Client: The target is the bacterial sulfurtransferase complex subunit TusB: MKVLHIIKKTNDTYAWEAALRQREKKDGQVLVLLLHDAVLASGPVDADGVFACRDDVAARGVKTKAQLVGYEEIVKMLLEADSVVCW

The starting nanobody, numbered sequentially along its chain, is: QVQLQESGGGLVQAGGSLRLSCAASGRTSNLLLMGWFRQAPGKEREFVATILIQLGMIYYTDSVKGRFTISRDNAKNTVYLQMNSLKPDDTAVYYCAARLARRSYYEPEPKGGYWGQGTQVTVSS

This is the structural model for those sequences.
């Protein structure tokens, strides 16, 4: 089971805690996609399975250690996931 | 719990135009993405155009840029694909796709999102 968590707000600790707890259960693959202001995140952005929208990062002029993904890859992630949780 | 209904396909000569519609009905309050994919005989389904609703972003595959336009009527949960300057290589079954967002990962969801049954577009020379 592949679950995609979308985080849109900076410092959304509840969303991060929910995603990390689900990953700890090893009940499948858990991915995190950072959009909008969440690309400014201070969470564990360099962990495996954490991605940031390339356009949102560029628009905000920030550096991130998260793996960058473009719009086409984002669409693929949204369609390939078994579940999408949007925070 | 979402149904997608495509319309507007048909037979058209090269250089012509068609407008596809996809109406979403059912539980549509959490639409995240709506868009169009196509599959030609013997090929894999490929991305054509999408709207990522929460971001307001529109994206096209390179082969249709400048010829196709995707648009959305928010009040009707309907997306359109205006296809101009059609080429024989555009011949395919065009599928509407949508993805909802959930607040909880425990809620059951259809795998791969919601898909319409497809509408045939045939472009003759």

Consultant: All the structures and outcomes we discuss are computed predictions, untested by experiment.

Client: What happens with binder Met57 to Leu and Tyr105 to Pro?

Consultant: This variant ranks level with the starting design, which remains the reference, our best so far. In CDR2, Leu57 rests against target Tyr71 as methionine does and adds a backbone hydrogen bond. In CDR3, position 105 trades target Gln22 for Val85, while binder Arg99 loses its bond to the target's Asp82 backbone. These changes may offset one another.

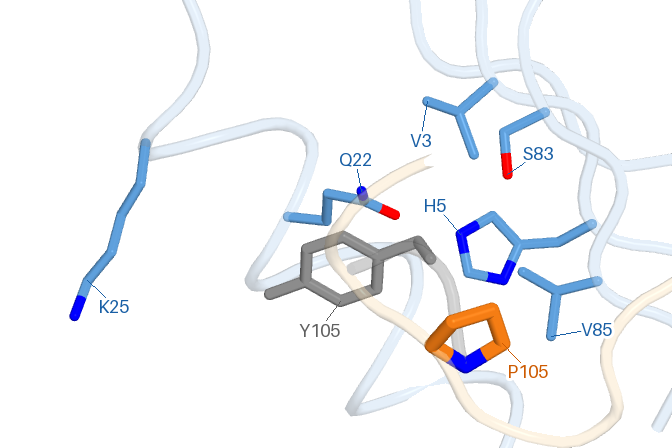
Binder Tyr105 to Pro, with the old side chain gray, the new one orange, and target residues including Gln22 and Val85 blue. Dashes in these pictures mark polar contacts in a single prediction; only those that persist from model to model count as bonds in the text.

Client: And Tyr105 to Ser with Pro110 to Asn, both in CDR3?

Consultant: The variant scores above the reference and replaces it. Ser105 gives up tyrosine's packing against target Gln22. Where proline only grazes target Asp82, Asn110 hydrogen-bonds to target Ser83 and the Val84 backbone. An amide suits the polar edge of this strand, though either substitution could supply the gain.

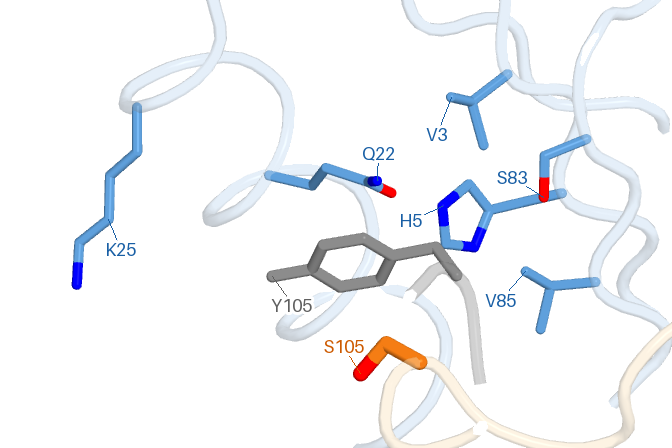
Binder Tyr105 to Ser near target Gln22, Ser83 and Val85.

Client: What about Arg102 to Lys and Ser104 to Tyr in the same loop?

Consultant: It scores about the same, so neither is kept. Lys102 retains the main-chain hydrogen bonds with target Val84 and Cys86 but lacks arginine's bond to Ser83 and packing against Val85. Position 104 lies against target Trp87 with either side chain.

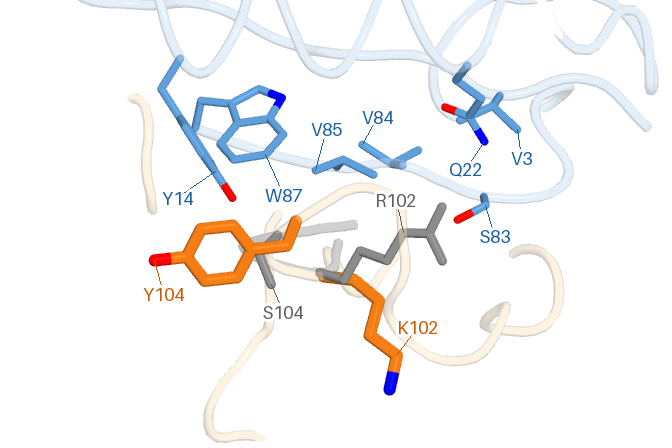
Binder Arg102 to Lys and Ser104 to Tyr, with target Ser83, Val85 and Trp87.

Client: How do Leu100 to Arg and Gly112 to Ser fare in CDR3?

Consultant: The variant ranks worse. Arg100 loses leucine's faint contact with target Val84, and position 112 still only brushes target Asp82. Elsewhere, binder Leu55 gains target Ile6, but binder Leu32, Leu52 and Arg102 lose packing against target Leu78, Tyr71 and Val85, respectively. An altered loop may shift how the whole binder sits.

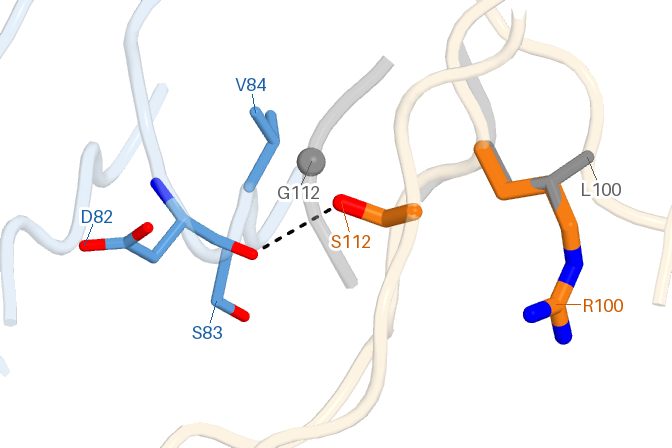
Binder Leu100 to Arg and Gly112 to Ser near target Asp82 and Val84, with the old binder overlaid on the new pose.

Client: Take Leu32 to Trp in CDR1 with Tyr59 to Phe in CDR2.

Consultant: Binding is predicted to be far weaker, and no reliable complex emerges. In the reference, Leu32 meets target Leu78 and Tyr59 meets target Tyr71, both on a helix. Tryptophan may be too bulky, or the lost hydroxyl may matter.

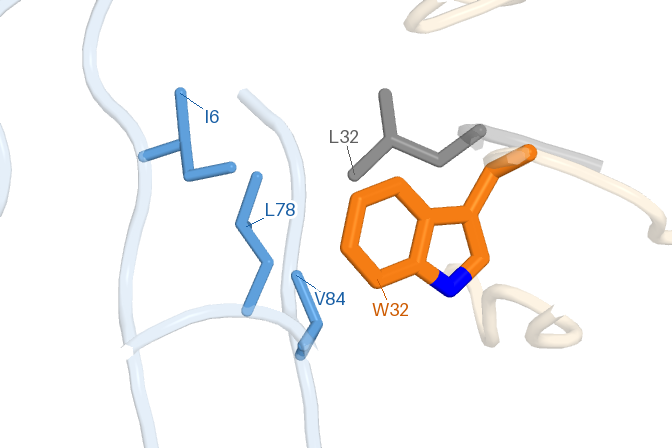
Binder Leu32 to Trp among target Ile6, Leu78 and Val84.

Client: What comes of Leu55 to Lys in CDR2 and Ala101 to Ile in CDR3?

Consultant: This scores far below the reference, with its placement uncertain. Leu55 normally lies against target Lys8 and Leu35, with a backbone hydrogen bond to His36, and Ala101 touches target Val84. A lysine beside Lys8 could be repelled, and isoleucine could overfill alanine's space.

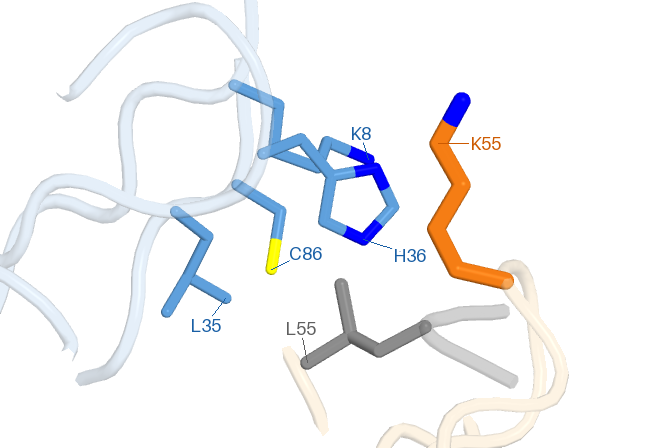
Binder Leu55 to Lys beside target Lys8, Leu35 and His36.

Client: And CDR3's Arg102 to Met with Ser105 to Asp?

Consultant: That variant ranks worse. Met102 packs against target Ser83 and Val85 but lacks arginine's hydrogen bonds to Ser83 and Cys86. Asp105 loses serine's light contacts. Binder Ala101 and Glu109 also let go of this target strand, while binder Leu32 moves from target Leu78 to Val84. The combined rearrangement may explain the drop.

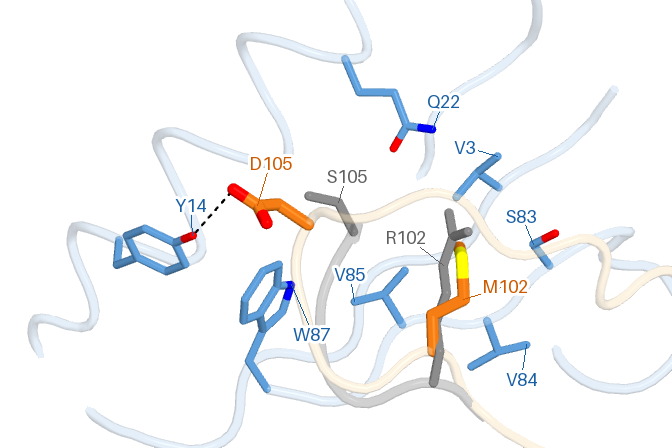
Binder Arg102 to Met and Ser105 to Asp, with target Ser83, Val84 and Val85.

Client: What about Leu55 to Ile in CDR2 and Arg99 to Gln in CDR3?

Consultant: It is predicted to bind more tightly and becomes the reference. Ile55 keeps target Leu35 and packs against Ile6 and His36, leaving Lys8. Gln99 preserves the hydrogen bonds to the target backbone at Leu78 and Ala81, dropping the one at Asp82. Binder Phe37 and Ala97 gain packing against target Val75 and Leu79, respectively, though some contacts elsewhere fade. Shorter glutamine might let the helix settle closer, but its effect is not isolated.

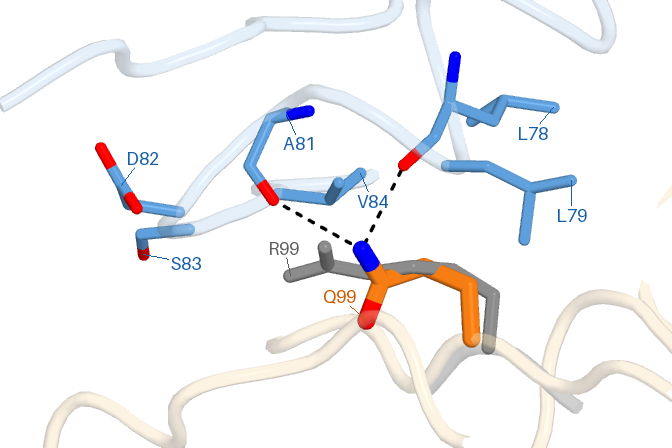
Binder Arg99 to Gln near target Leu78, Ala81 and Asp82.

Client: How about Thr50 to Asp in CDR2 and Lys111 to Leu in CDR3?

Consultant: The variant ranks far worse and has no dependable binding arrangement. Thr50 sits against target Val75 in the reference, whereas Lys111 only skims target Asp82. Burying a carboxylate against valine is a plausible cost.

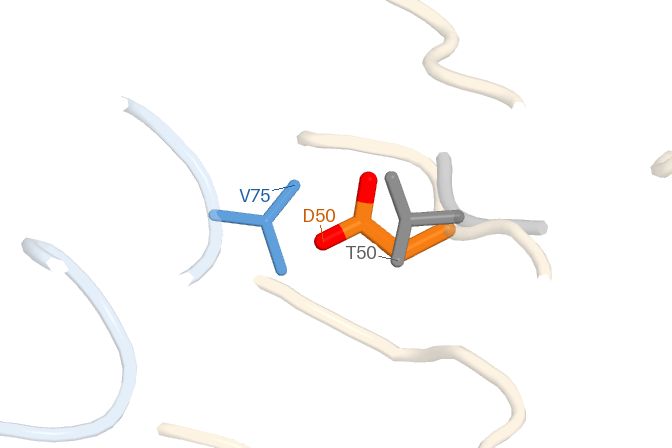
Binder Thr50 to Asp beside target Val75.

Client: What do Leu100 to Gly and Arg102 to Met do in CDR3?

Consultant: Together they score far below the reference. Position 100 still grazes target Val84. Met102 loses the bond to target Ser83 but keeps its backbone pairing, and CDR2 even gains contacts with target Tyr71. The contacts do not explain so large a fall; glycine may make the loop too flexible.

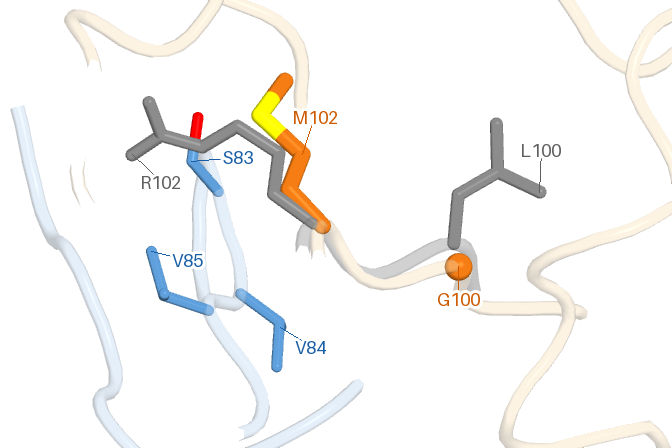
Binder Leu100 to Gly and Arg102 to Met alongside target Ser83, Val84 and Val85.

Client: Staying in CDR3, what of Arg103 to Gly and Gly112 to Ala?

Consultant: This is predicted to bind much more weakly, without a trustworthy structure. In the reference, Arg103 lightly touches target Val85 through Trp87, and Gly112 forms a main-chain hydrogen bond with target Asp82. Adding a glycine at one site and removing one at another could disturb the loop's shape.

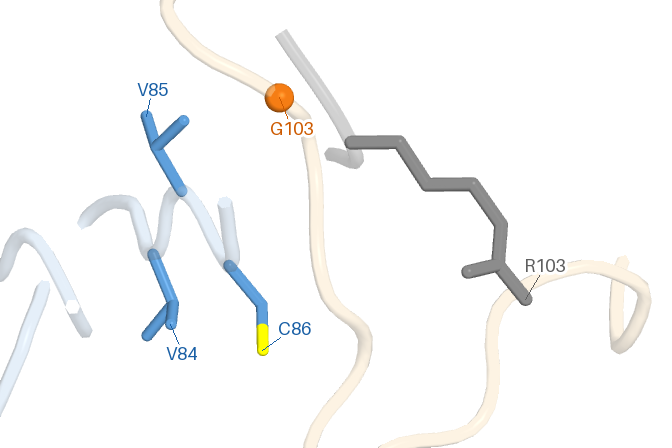
Binder Arg103 to Gly near target Val84, Val85 and Cys86, with the variant overlaid on the earlier design's pose.

Client: And Ala97 to Ile with Leu100 to Ile, also in CDR3?

Consultant: It ranks far worse. Position 97 still meets target Leu79, and position 100 still skims target Val84. However, binder Gln99 loses its bond to target Ala81, binder Ala101 leaves Val84, and binder Arg102 loses its pairing with target Cys86. Binder Leu32 gains Val84. Branching close to the backbone may displace the loop.

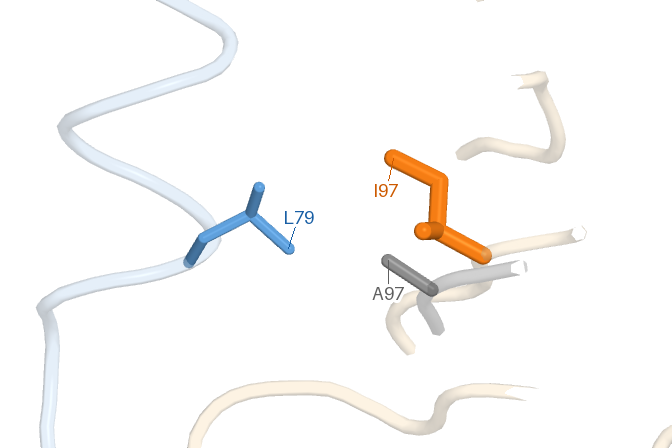
Binder Ala97 to Ile beside target Leu79.

Client: What follows from Leu52 to Gly in CDR2 and Tyr106 to Pro in CDR3?

Consultant: The variant scores far below the reference and cannot be placed with confidence. Glycine removes the side chain that covers target Leu78. Proline removes the tyrosine that hydrogen-bonds to target Tyr14 and constrains the backbone. Either could be responsible.

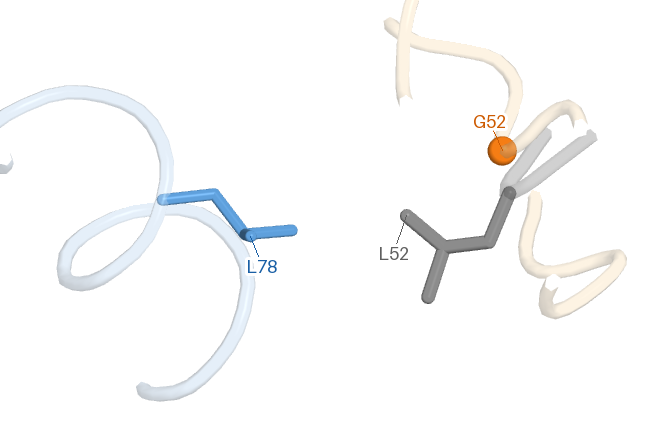
Binder Leu52 to Gly beside target Leu78.

Client: Consider Leu52 to Glu and Tyr59 to Ala, both in CDR2.

Consultant: Predicted binding is far weaker, and the docking is unresolved. Glutamate puts a charge where leucine meets target Leu78, while alanine removes the ring lying against target Tyr71. Both probably undermine hydrophobic packing along the helix.

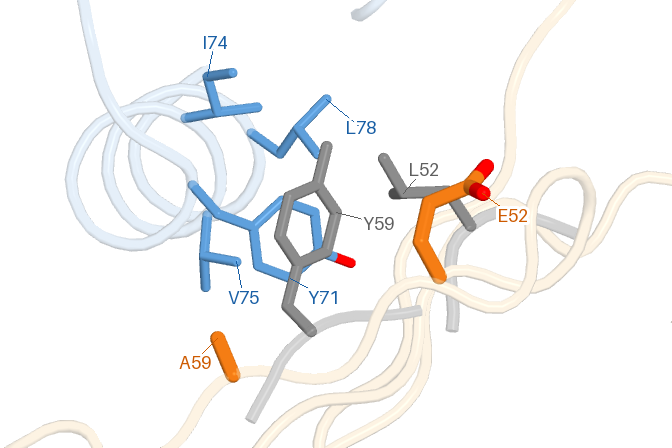
Binder Leu52 to Glu and Tyr59 to Ala, with target Tyr71, Ile74, Val75 and Leu78.

Client: What about Leu52 to Tyr with Ile55 to Ser in that loop?

Consultant: It ranks far worse, giving no credible complex. Tyrosine may not fit leucine's place against target Leu78, and small, polar serine is unlikely to replace isoleucine's packing against target Ile6, Leu35 and His36.

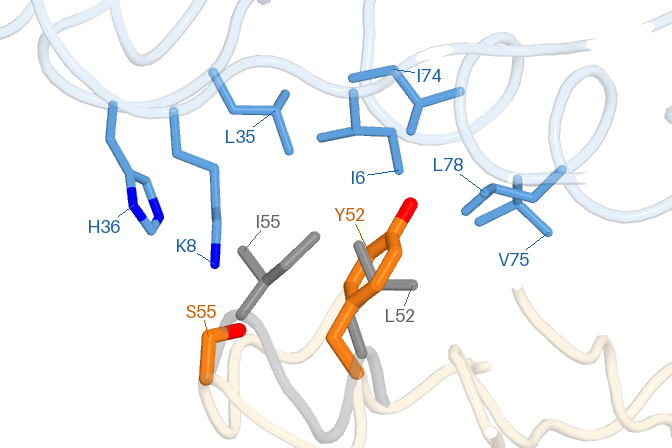
Binder Leu52 to Tyr and Ile55 to Ser near target Ile6, Leu35 and Leu78, with the variant overlaid on the earlier design's pose.

Client: And binder Ile55 to Leu with Gly112 to Ile?

Consultant: The pair scores far below the reference, with no settled orientation. Ile55 contacts target Ile6, Leu35 and His36, but earlier references accommodate leucine there. Suspicion therefore falls on Ile112, whose bulk could prevent the close backbone bond that glycine makes with target Asp82.

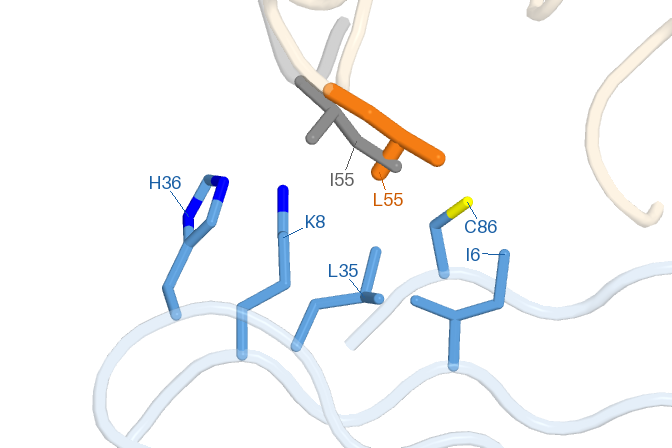
Binder Ile55 to Leu among target Ile6, Leu35 and His36.

Client: How do Met57 to Asp in CDR2 and Arg102 to Gln in CDR3 compare?

Consultant: This variant ranks better and is the new reference. Position 57 leaves target Tyr71 to touch and hydrogen-bond with His36, a suitable partner for a carboxylate. Gln102 keeps the backbone pairing with target Val84 and rests against Ser83, losing the bonds to Ser83 and Cys86, so those appear dispensable here.

Binder Gly113 gains a main-chain bond with target Leu79, and binder Leu32 and Ile55 pick up target Val84 and Lys8. Meanwhile, binder Leu33 and Ala101 release target Val75 and Val84. Neither substitution can be credited alone.

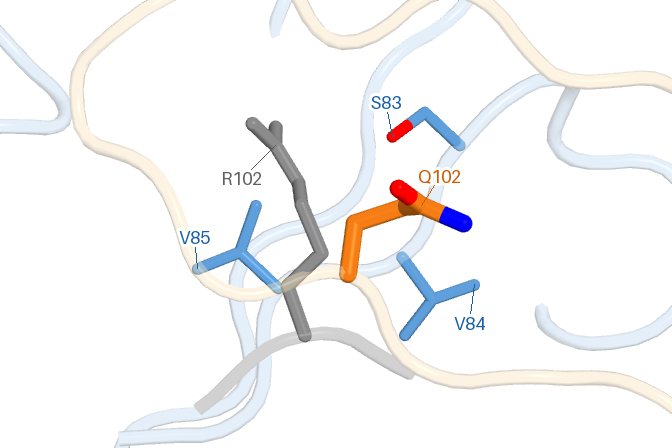
Binder Arg102 to Gln alongside target Ser83, Val84 and Val85.

Client: What about CDR3's Gln99 to Tyr and Gly113 to Val?

Consultant: It is predicted to bind far more weakly, and its position on the target is unclear. Gln99 bonds to the target backbone at Leu78 and Ala81, and Gly113 at Leu79. Larger side chains probably crowd this close approach to the helix's end.

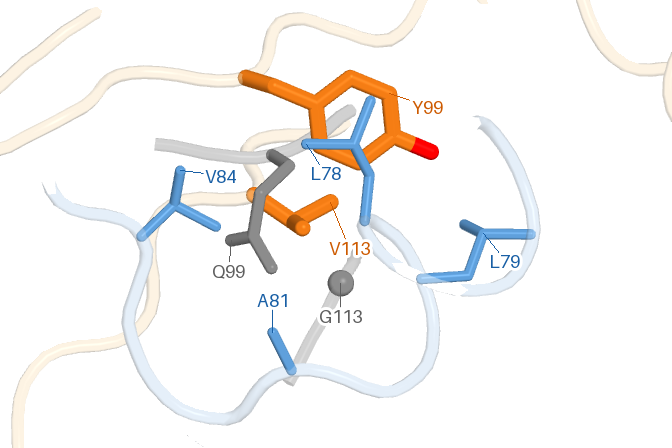
Binder Gln99 to Tyr and Gly113 to Val near target Leu78, Leu79 and Ala81.

Client: And binder Leu52 to Val with Ser105 to Tyr?

Consultant: That scores far below the reference. Val52 still packs against target Leu78, Tyr105 loses only serine's glancing contact with target Gln22, and binder Gln102 gains target Val85. These small contact changes do not account for the result.

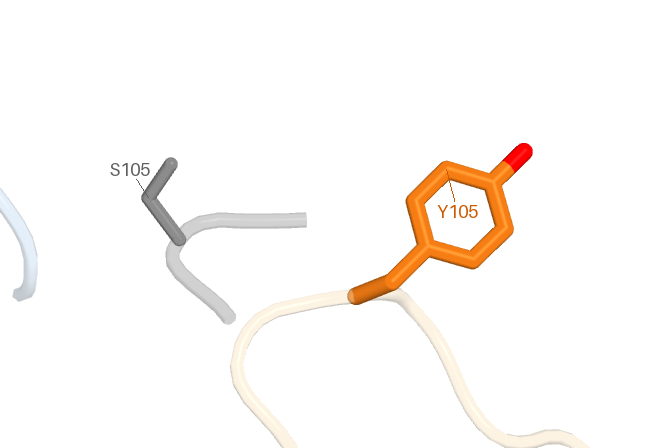
Binder Ser105 to Tyr, with the old binder overlaid on the new pose and no target residue close enough to draw.

Client: Which design is best overall?

Consultant: The one carrying Leu55 to Ile, Met57 to Asp, Arg99 to Gln, Arg102 to Gln, Tyr105 to Ser and Pro110 to Asn. It ranks far better than the start, and its interface is predicted with moderate confidence.

Its sequence is: QVQLQESGGGLVQAGGSLRLSCAASGRTSNLLLMGWFRQAPGKEREFVATILIQIGDIYYTDSVKGRFTISRDNAKNTVYLQMNSLKPDDTAVYYCAAQLAQRSSYEPENKGGYWGQGTQVTVSS

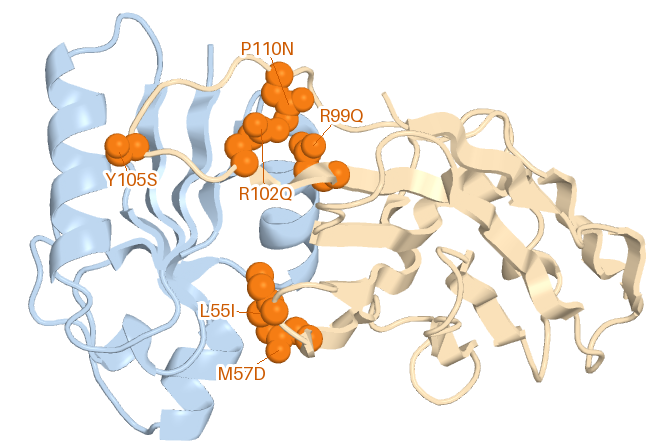
The final complex, with the target pale blue, the binder pale orange and side chains that differ from the start as orange spheres.

Client: What does this target want from a binder?

Consultant: The predictions favor a largely hydrophobic surface over the target helix bearing Tyr71, Val75, Leu78 and Leu79. The binder supplies it through leucines at 33 and 52, small residues at 50 and 97, Tyr59, and the framework aromatics Phe37, Phe47 and Trp115. Nearby, aliphatic binder Leu32 covers target Val84, binder Ile55 covers target Ile6 and Leu35, and binder Asp57 offers target His36 a hydrogen-bond partner.

In CDR3, they favor hydrogen bonds to the target backbone: glutamine at 99 reaching the helix's end, the main chain at 102 pairing with target Val84, and glycines at 112 and 113 allowing a close approach.

They disfavor charge at binder positions 50, 52 and 55, size changes at 52, and added bulk at 32, 97, 112 or 113. Every variant replacing binder Leu100 also ranks worse despite its slight contact. Because the substitutions come in pairs, each of these single-position preferences remains an inference.